Design notebook: a nanobody against a bacterial FHA domain

The target is an FHA domain-containing protein from Bacteria; FHA domains are best known for recognizing phosphothreonine. The binder is a nanobody, a single antibody domain of 122 residues. Both chains are numbered sequentially from the first residue shown, so binder numbers do not follow an antibody scheme.

Target sequence: MWTLVVRKSPSLRAGAAFSFSTGAHALAGRAPETDIHLDDTFVSSKHALFEATPAGLQVEDLRSTNGTQVNGADISGARVLLPGDRVEIGDTVFEVEVR
Starting nanobody: EVQLQASGGGLVQAGGSLRLSCAASGSDYRLVSVAWYRQSPGKERELVAKSNYDFKYYADSVKGRFTISNDAAKNTVDLQMNSLKPEDTAVYYCNAILKYLNEDLDDYVFVWGQGTQVTVSS

Structure prediction before any mutation:
Amino acid sequence: MWTLVVRKSPSLRAGAAFSFSTGAHALAGRAPETDIHLDDTFVSSKHALFEATPAGLQVEDLRSTNGTQVNGADISGARVLLPGDRVEIGDTVFEVEVR
Amino acid sequence: EVQLQASGGGLVQAGGSLRLSCAASGSDYRLVSVAWYRQSPGKERELVAKSNYDFKYYADSVKGRFTISNDAAKNTVDLQMNSLKPEDTAVYYCNAILKYLNEDLDDYVFVWGQGTQVTVSS
């Protein structure tokens, strides 16, 4: 099961884990209607979308103000993630695992 | 793997009512958030209603007709659909956030359920 593990964050506890069953998705952002709530002024209201597809876990930047980084590089649109990848949204860093 | 099942669909006349249920398989988690989506043929998936803790959302097309509620005894979240219209015809899906029952861990699972067909005839 694809899993995002928090490595550091101003609002989420380090070690917090978000796992995805097949076909699941989660919206990350500052807005209260998001699934992964990031209380962080550098995070857009609807910042990024994670989706577990048959091809793997992907992240899509939703035209956020400050961007979404994978392994230190800004992404444009969607990126398929690999185990060990690090995703940065504002000051929050997730590491991708398969559990 | 935790699985999520939407049920309660069927065929109903316009003006009728249906109650959908979203139930998680697995004993180690509790439902902490549910979103109901629907998809008609040839159209994109639409968020219809969402509930987490103190926040509830309803799409404008269903406000006043649909109500989301929890049944803690059954570990389910239901969608009560009243005053149904032919345009409500769709496959309805639930998407849930489950939290692991160990309070020392912040472990969550996002689960997408199998759909249930709702058909509203005029």

All structures here are computed models, and every effect reported is read from an interface score given by a structure prediction model; nothing was measured. Each round tested one substitution on the template, the best design so far.

In the starting model, the nanobody's third loop (CDR3) ran along the target stretch from A16 to A26. Binder residues D106, Y108 and F110 made backbone-to-backbone hydrogen bonds with target A17, S19 and S21. The F110 ring sat among target F18, F20, A26, D35 and I36. D106 also formed a salt bridge with target R13, while framework residue W112 lay against G23, A24 and H25. In the second loop (CDR2), K50 paired with the acid D35 and F55 rested on E33. At the binder's first residue, E1 reached S21 and T22.

Round 1. The substitution was N52K, in CDR2. In the template, N52 only grazed target P32 and T34. The predicted effect was neutral, and the template stayed as it was. K52 still made only slight contact, now extending to D35 and H37, and neighboring K50 gained a hydrogen bond to the backbone of T34. A second lysine near the acid D35 might look attractive, but K50 already paired with that residue, which may be why the extra charge added little.

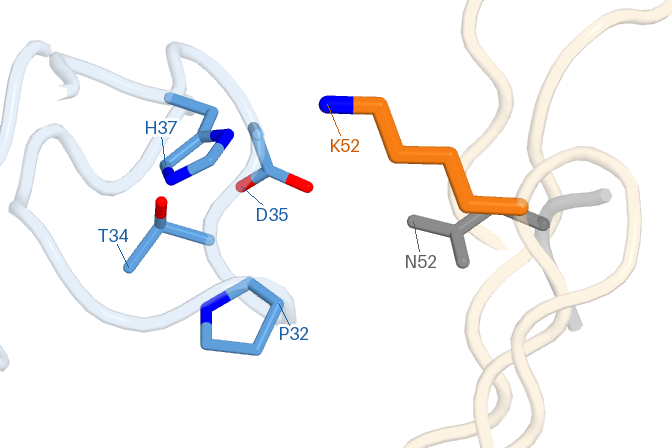
N52K in close-up, with the old side chain gray, the new one orange and target residues P32, T34, D35 and H37 blue. Throughout, dashed lines are the polar contacts of just the one model drawn; a bond that most other predictions lack is treated as absent in the text.

Round 2. The substitution was Y108R, in CDR3. Y108 rested on target F18, and its backbone paired with A17 and S19. The modelled interface deteriorated, so Y108 was kept. R108 held the same listed contacts, but the backbone pairing between neighboring D106 and target A17 disappeared. The likely reason is that a charged, non-aromatic chain suits the ring of F18 less well than tyrosine does.

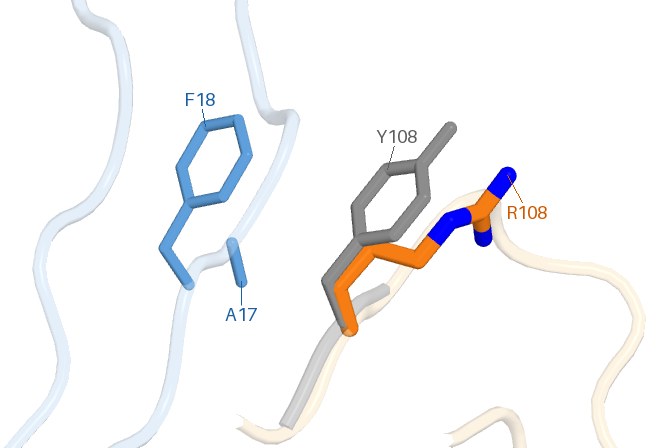
Y108R in close-up, with target residues A17 and F18.

Round 3. The substitution was I97K, in CDR3. I97 placed an oily side chain against target D35, an acid. The modelled interface improved, and K97 was carried into the template. The lysine side chain hydrogen-bonded to the backbone of D35. Elsewhere, N95 came to rest on H25 and V109 on M1. A positive, polar side chain probably suits the surroundings of an acid better than isoleucine does.

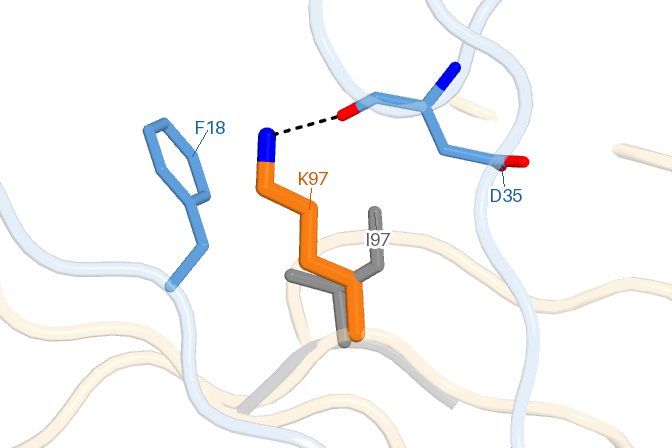
I97K in close-up, with target residues F18 and D35.

Round 4. The substitution was D106N, in CDR3. In the new template, D106 lay against target A16 and its backbone paired with A17; the salt bridge to R13 was no longer listed. The predicted effect was neutral, and D106 stayed. N106 kept both contacts, though D104 lost its backbone hydrogen bond to R13 and V109 lost its contact with M1. Asparagine is close to aspartate in size and remains polar, which fits the small effect.

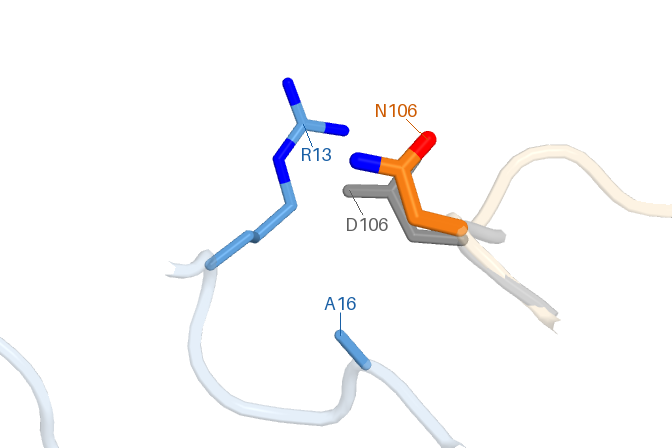
D106N in close-up, with target residues R13 and A16.

Round 5. The substitution was D107I, in CDR3. D107 had only a marginal contact with target A17. The predicted effect was positive, and I107 joined the template. Its listed contact was just as marginal as before, so the contacts do not explain the gain. One possibility is that an uncharged, oily side chain is more at ease beside an alanine than an acid is.

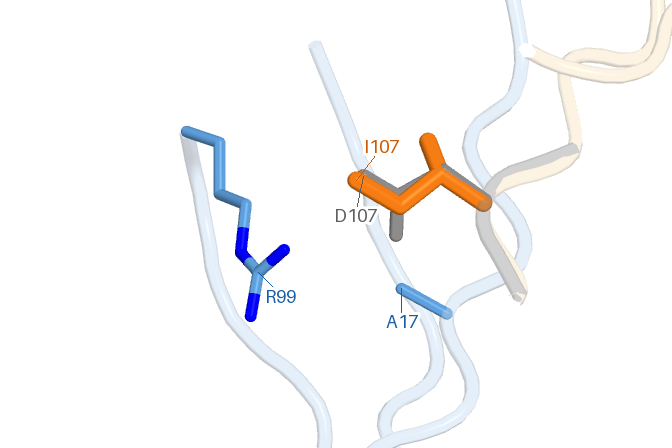
D107I in close-up, with target residues A17 and R99.

Round 6. The substitution was N95Y, at the start of CDR3. N95 lay against target H25, and its side chain hydrogen-bonded to that residue's backbone. The modelled interface improved again, and Y95 was carried forward. Tyrosine kept the hydrogen bond and covered A24 as well as H25. W112 gained a side-chain hydrogen bond to the backbone of G23 and V111 settled on S21, while Y37 lost its contact with H25 and V109 its contacts with M1 and S19. The larger aromatic surface over A24 and H25 is the probable source of the gain.

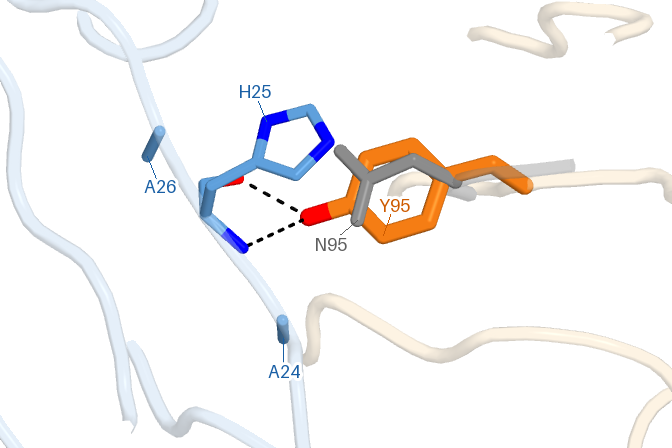
N95Y in close-up, with target residues A24, H25 and A26.

Round 7. The substitution was Y95E, at the position just changed. Y95 covered A24 and H25 and hydrogen-bonded to the backbone of H25. The predicted effect was negative, and Y95 was retained. E95 kept the backbone hydrogen bond and added one to the H25 side chain, but it no longer lay against either residue. The extra polar contact apparently did not make up for the lost packing.

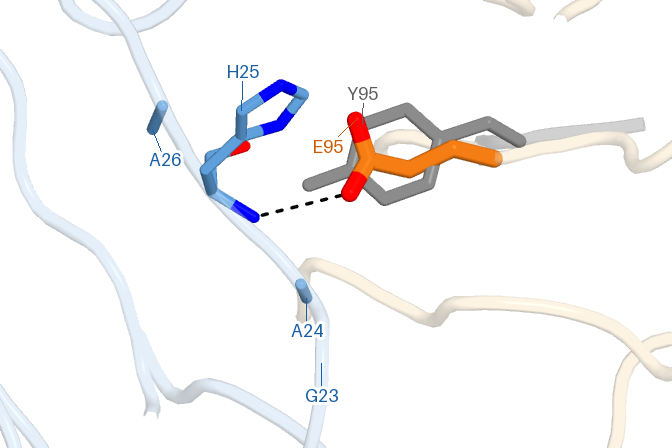
Y95E in close-up, with target residues G23, A24, H25 and A26.

Round 8. The substitution was D106E, one carbon longer with the same charge. In this template, D106 again formed a salt bridge with target R13, besides touching A16 and pairing with the backbone of A17. The modelled interface was essentially unchanged, and the template stood. E106 kept the A16 and A17 contacts but not the salt bridge, which suggests that this bridge contributed little to the prediction.

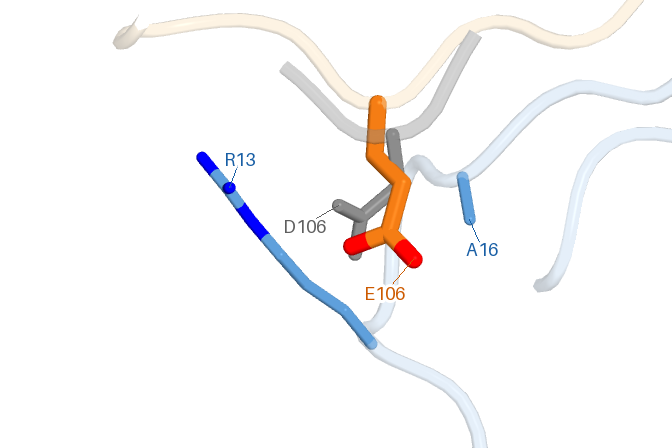
D106E in close-up, with target residues R13 and A16.

Round 9. The substitution was Y95L. Y95 offered both a ring against A24 and H25 and a hydrogen bond to the backbone of H25. The prediction came out level with the template, and Y95 remained. L95 still covered A24 and H25 but made no hydrogen bond. Bulk against these two residues therefore seems to count for more here than the hydrogen bond.

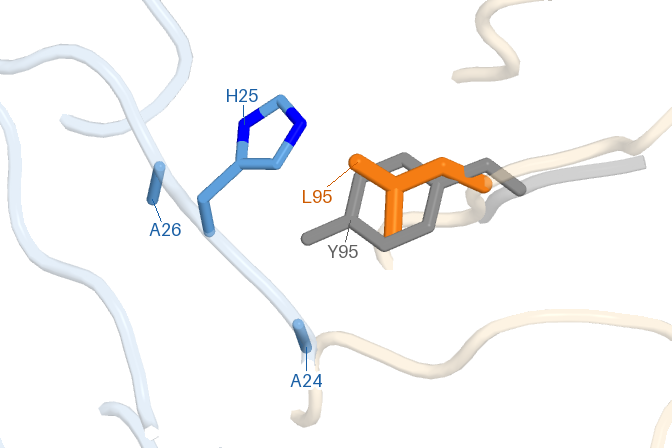
Y95L in close-up, with target residues A24, H25 and A26.

Round 10. The substitution was D106F, which put an aromatic ring in place of the acid that bridged to R13 and touched A16. The predicted effect was again neutral, and D106 stayed. F106 lay against both R13 and A16, and the backbone pairing with A17 held. Contact between the ring and the arginine may have offset the loss of the charge pair.

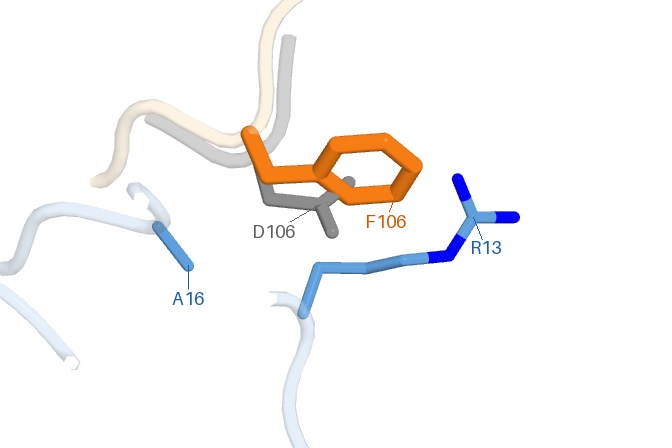
D106F in close-up, with target residues R13 and A16.

Round 11. The substitution was Y108R, the change from round 2, now tested with K97, I107 and Y95 in place. Y108 still rested on F18 and paired through its backbone with A17 and S19. The modelled interface deteriorated once more, and Y108 was kept. R108 held the listed contacts, V109 regained S19, and this time D106 kept its pairing with A17. Loss of that pairing is thus not needed to explain the drop; the poorer match of a charged chain to F18 remains the likelier reason.

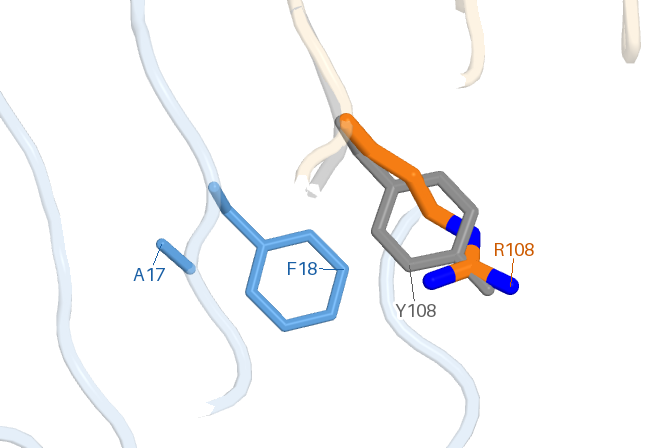
Y108R on the later template in close-up, with target residues A17 and F18.

Round 12. The substitution was L105M, in CDR3. L105 made only a glancing contact with target R13. The predicted effect was neutral, and the template did not change. M105 touched R13 just as lightly, as might be expected of one flexible, oily side chain replacing another.

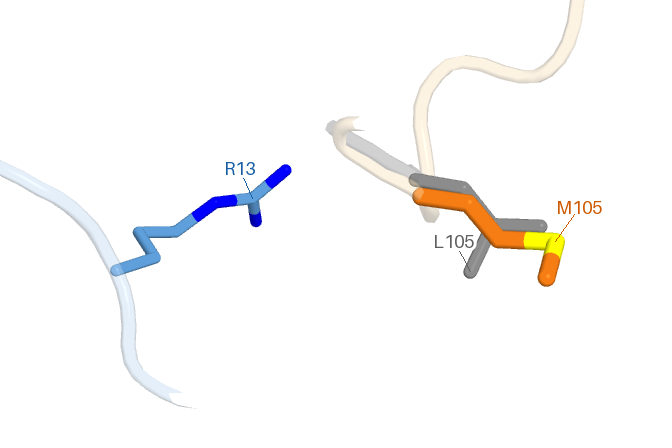
L105M in close-up, with target residue R13.

Round 13. The substitution was L105I, at the same lightly engaged position near R13. The modelled interface neither improved nor deteriorated, and L105 stayed. I105 had the same slight contact. Leucine and isoleucine are equal in size and equally oily, so little difference would be expected.

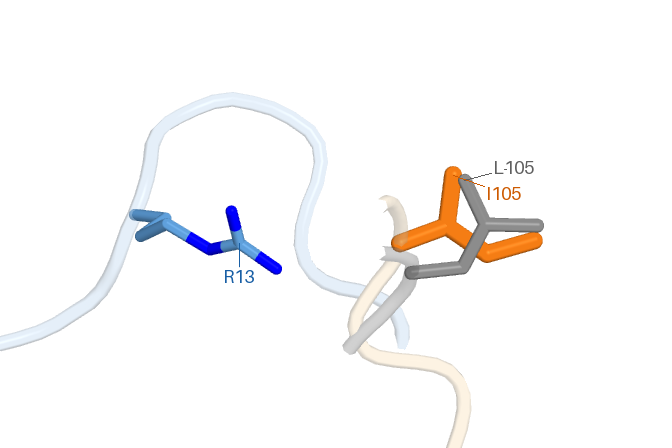
L105I in close-up, with target residue R13.

Round 14. The substitution was Y95H, returning to the side chain over A24 and H25. The prediction was about level, and Y95 was retained. H95 reproduced every listed contact of the tyrosine, including the hydrogen bond to the backbone of H25. A smaller aromatic ring apparently still gives enough cover here.

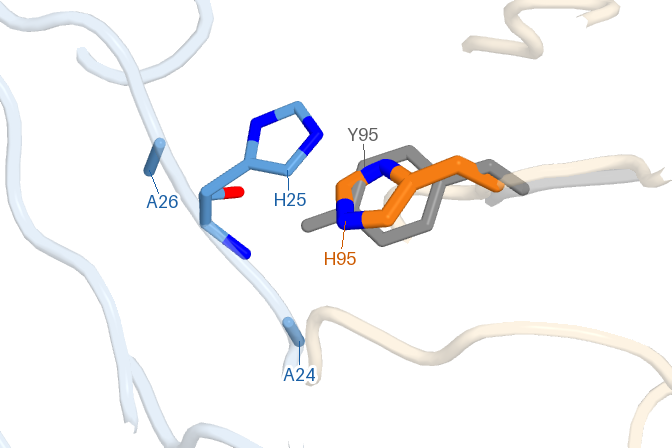
Y95H in close-up, with target residues A24, H25 and A26.

Round 15. The substitution was L105F, a larger, aromatic choice where leucine only brushed R13. The predicted effect was neutral, and L105 remained. F105 came no closer to R13 in any listed way, so the added size seems to have found nothing to rest on.

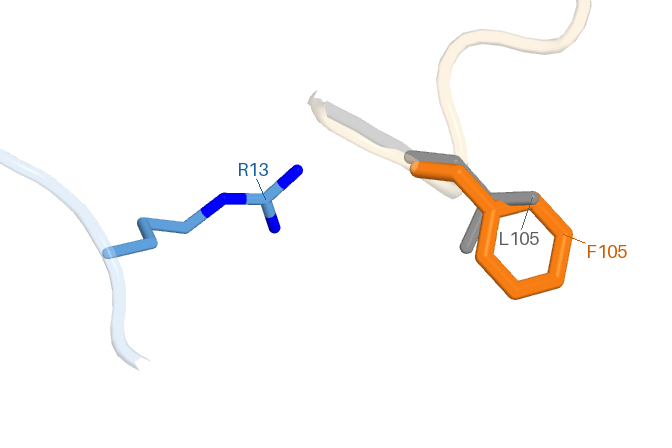
L105F in close-up, with target residue R13.

Round 16. The substitution was V109Y, in CDR3. V109 had slight contacts with target M1, S19 and S21. The modelled interface held level, and V109 was kept. Y109 lay more fully against M1 and S19, but V111 lost its contact with S21, a trade that may account for the lack of net gain.

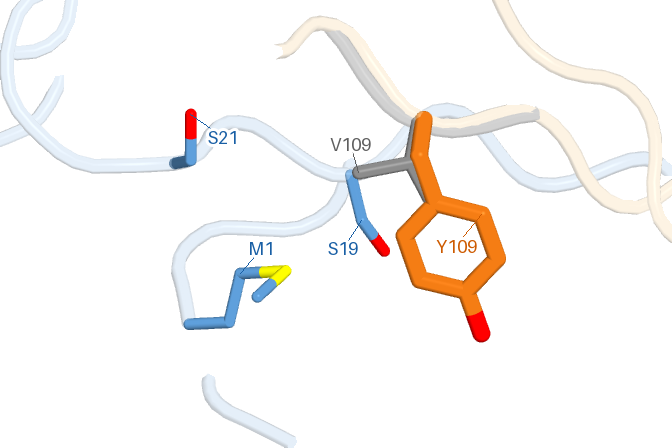
V109Y in close-up, with target residues M1, S19 and S21.

Round 17. The substitution was Y95S, which cut the side chain over A24 and H25 down to a small polar one. The predicted effect was negative, and Y95 stayed. S95 only skimmed H25. Y37 and V109 regained contacts with H25 and S19, but the side-chain hydrogen bonds from N52 to the backbone of P32 and from W112 to the backbone of G23 were lost, as was V111's contact with S21. Serine is probably too small to cover this patch.

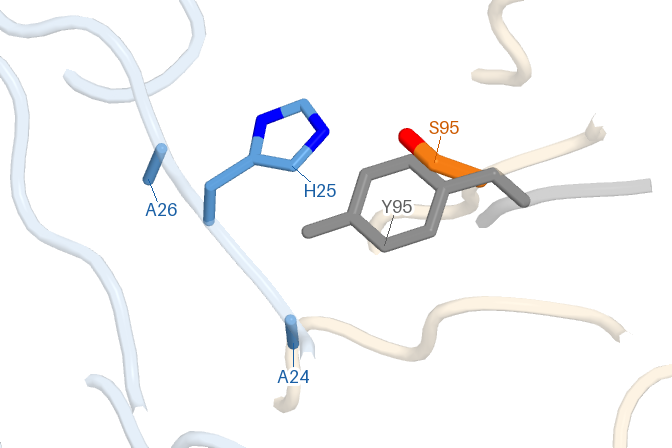
Y95S in close-up, with target residues A24, H25 and A26.

Round 18. The substitution was D104N, in CDR3. The backbone of D104 hydrogen-bonded to target R13. The predicted effect was neutral, and D104 was kept. N104 made only light contact with R13, without the hydrogen bond, so that bond appears to matter little to the prediction.

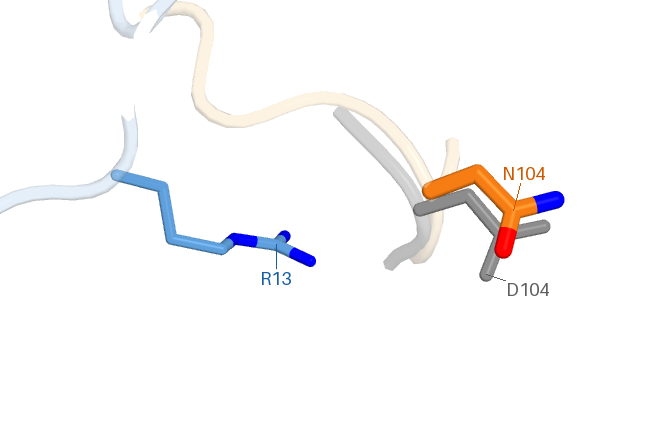
D104N in close-up, with target residue R13.

The best design overall was therefore the template standing after round 6, which carries I97K, D107I and N95Y. Its predicted improvement over the starting nanobody is large, and its modelled interface is confident.

Final nanobody: EVQLQASGGGLVQAGGSLRLSCAASGSDYRLVSVAWYRQSPGKERELVAKSNYDFKYYADSVKGRFTISNDAAKNTVDLQMNSLKPEDTAVYYCYAKLKYLNEDLDIYVFVWGQGTQVTVSS

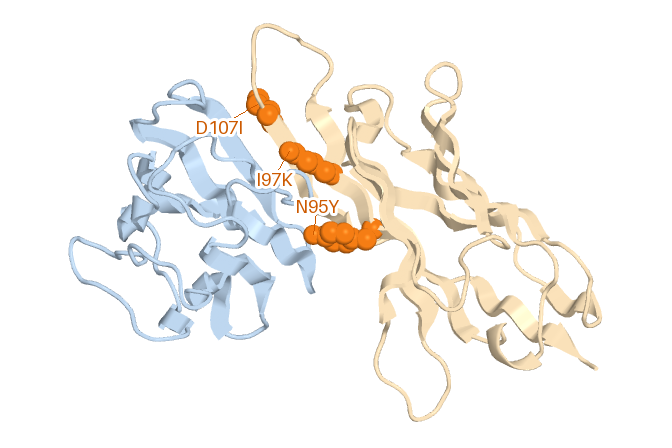
The whole final complex, with the target pale blue, the binder pale orange and the side chains that differ from the start shown as orange spheres.

What this target wants from a binder, as far as the predictions go, is a CDR3 that runs along A16 to A26 and pairs with its backbone. At position 95, they favor a side chain with enough bulk to cover A24 and H25: tyrosine, leucine and histidine came out about level, while asparagine, glutamate and serine fell behind tyrosine. A hydrogen bond to H25 does not replace that cover.

Beside the acid D35, the predictions favor lysine over isoleucine at position 97, the only two residues compared there. At 108, they favor tyrosine against F18 and disfavor arginine, on both templates tried. At 107, isoleucine is favored over aspartate, for reasons the contacts leave open.

The area around R13 looks tolerant. Position 106 accepted asparagine, glutamate and phenylalanine, 105 accepted several oily side chains and 104 accepted asparagine, all without a clear change. Lysine at 52 and tyrosine at 109 were likewise neutral.

K50, F55, F110 and W112 hold contacts in the final model, with F110 filling the oily pocket around F18, F20 and I36. None of them was varied, so their importance is inferred from the model alone. The predictions give most reason to avoid a small or acidic side chain over A24 and H25, and a positive charge in place of the ring at F18.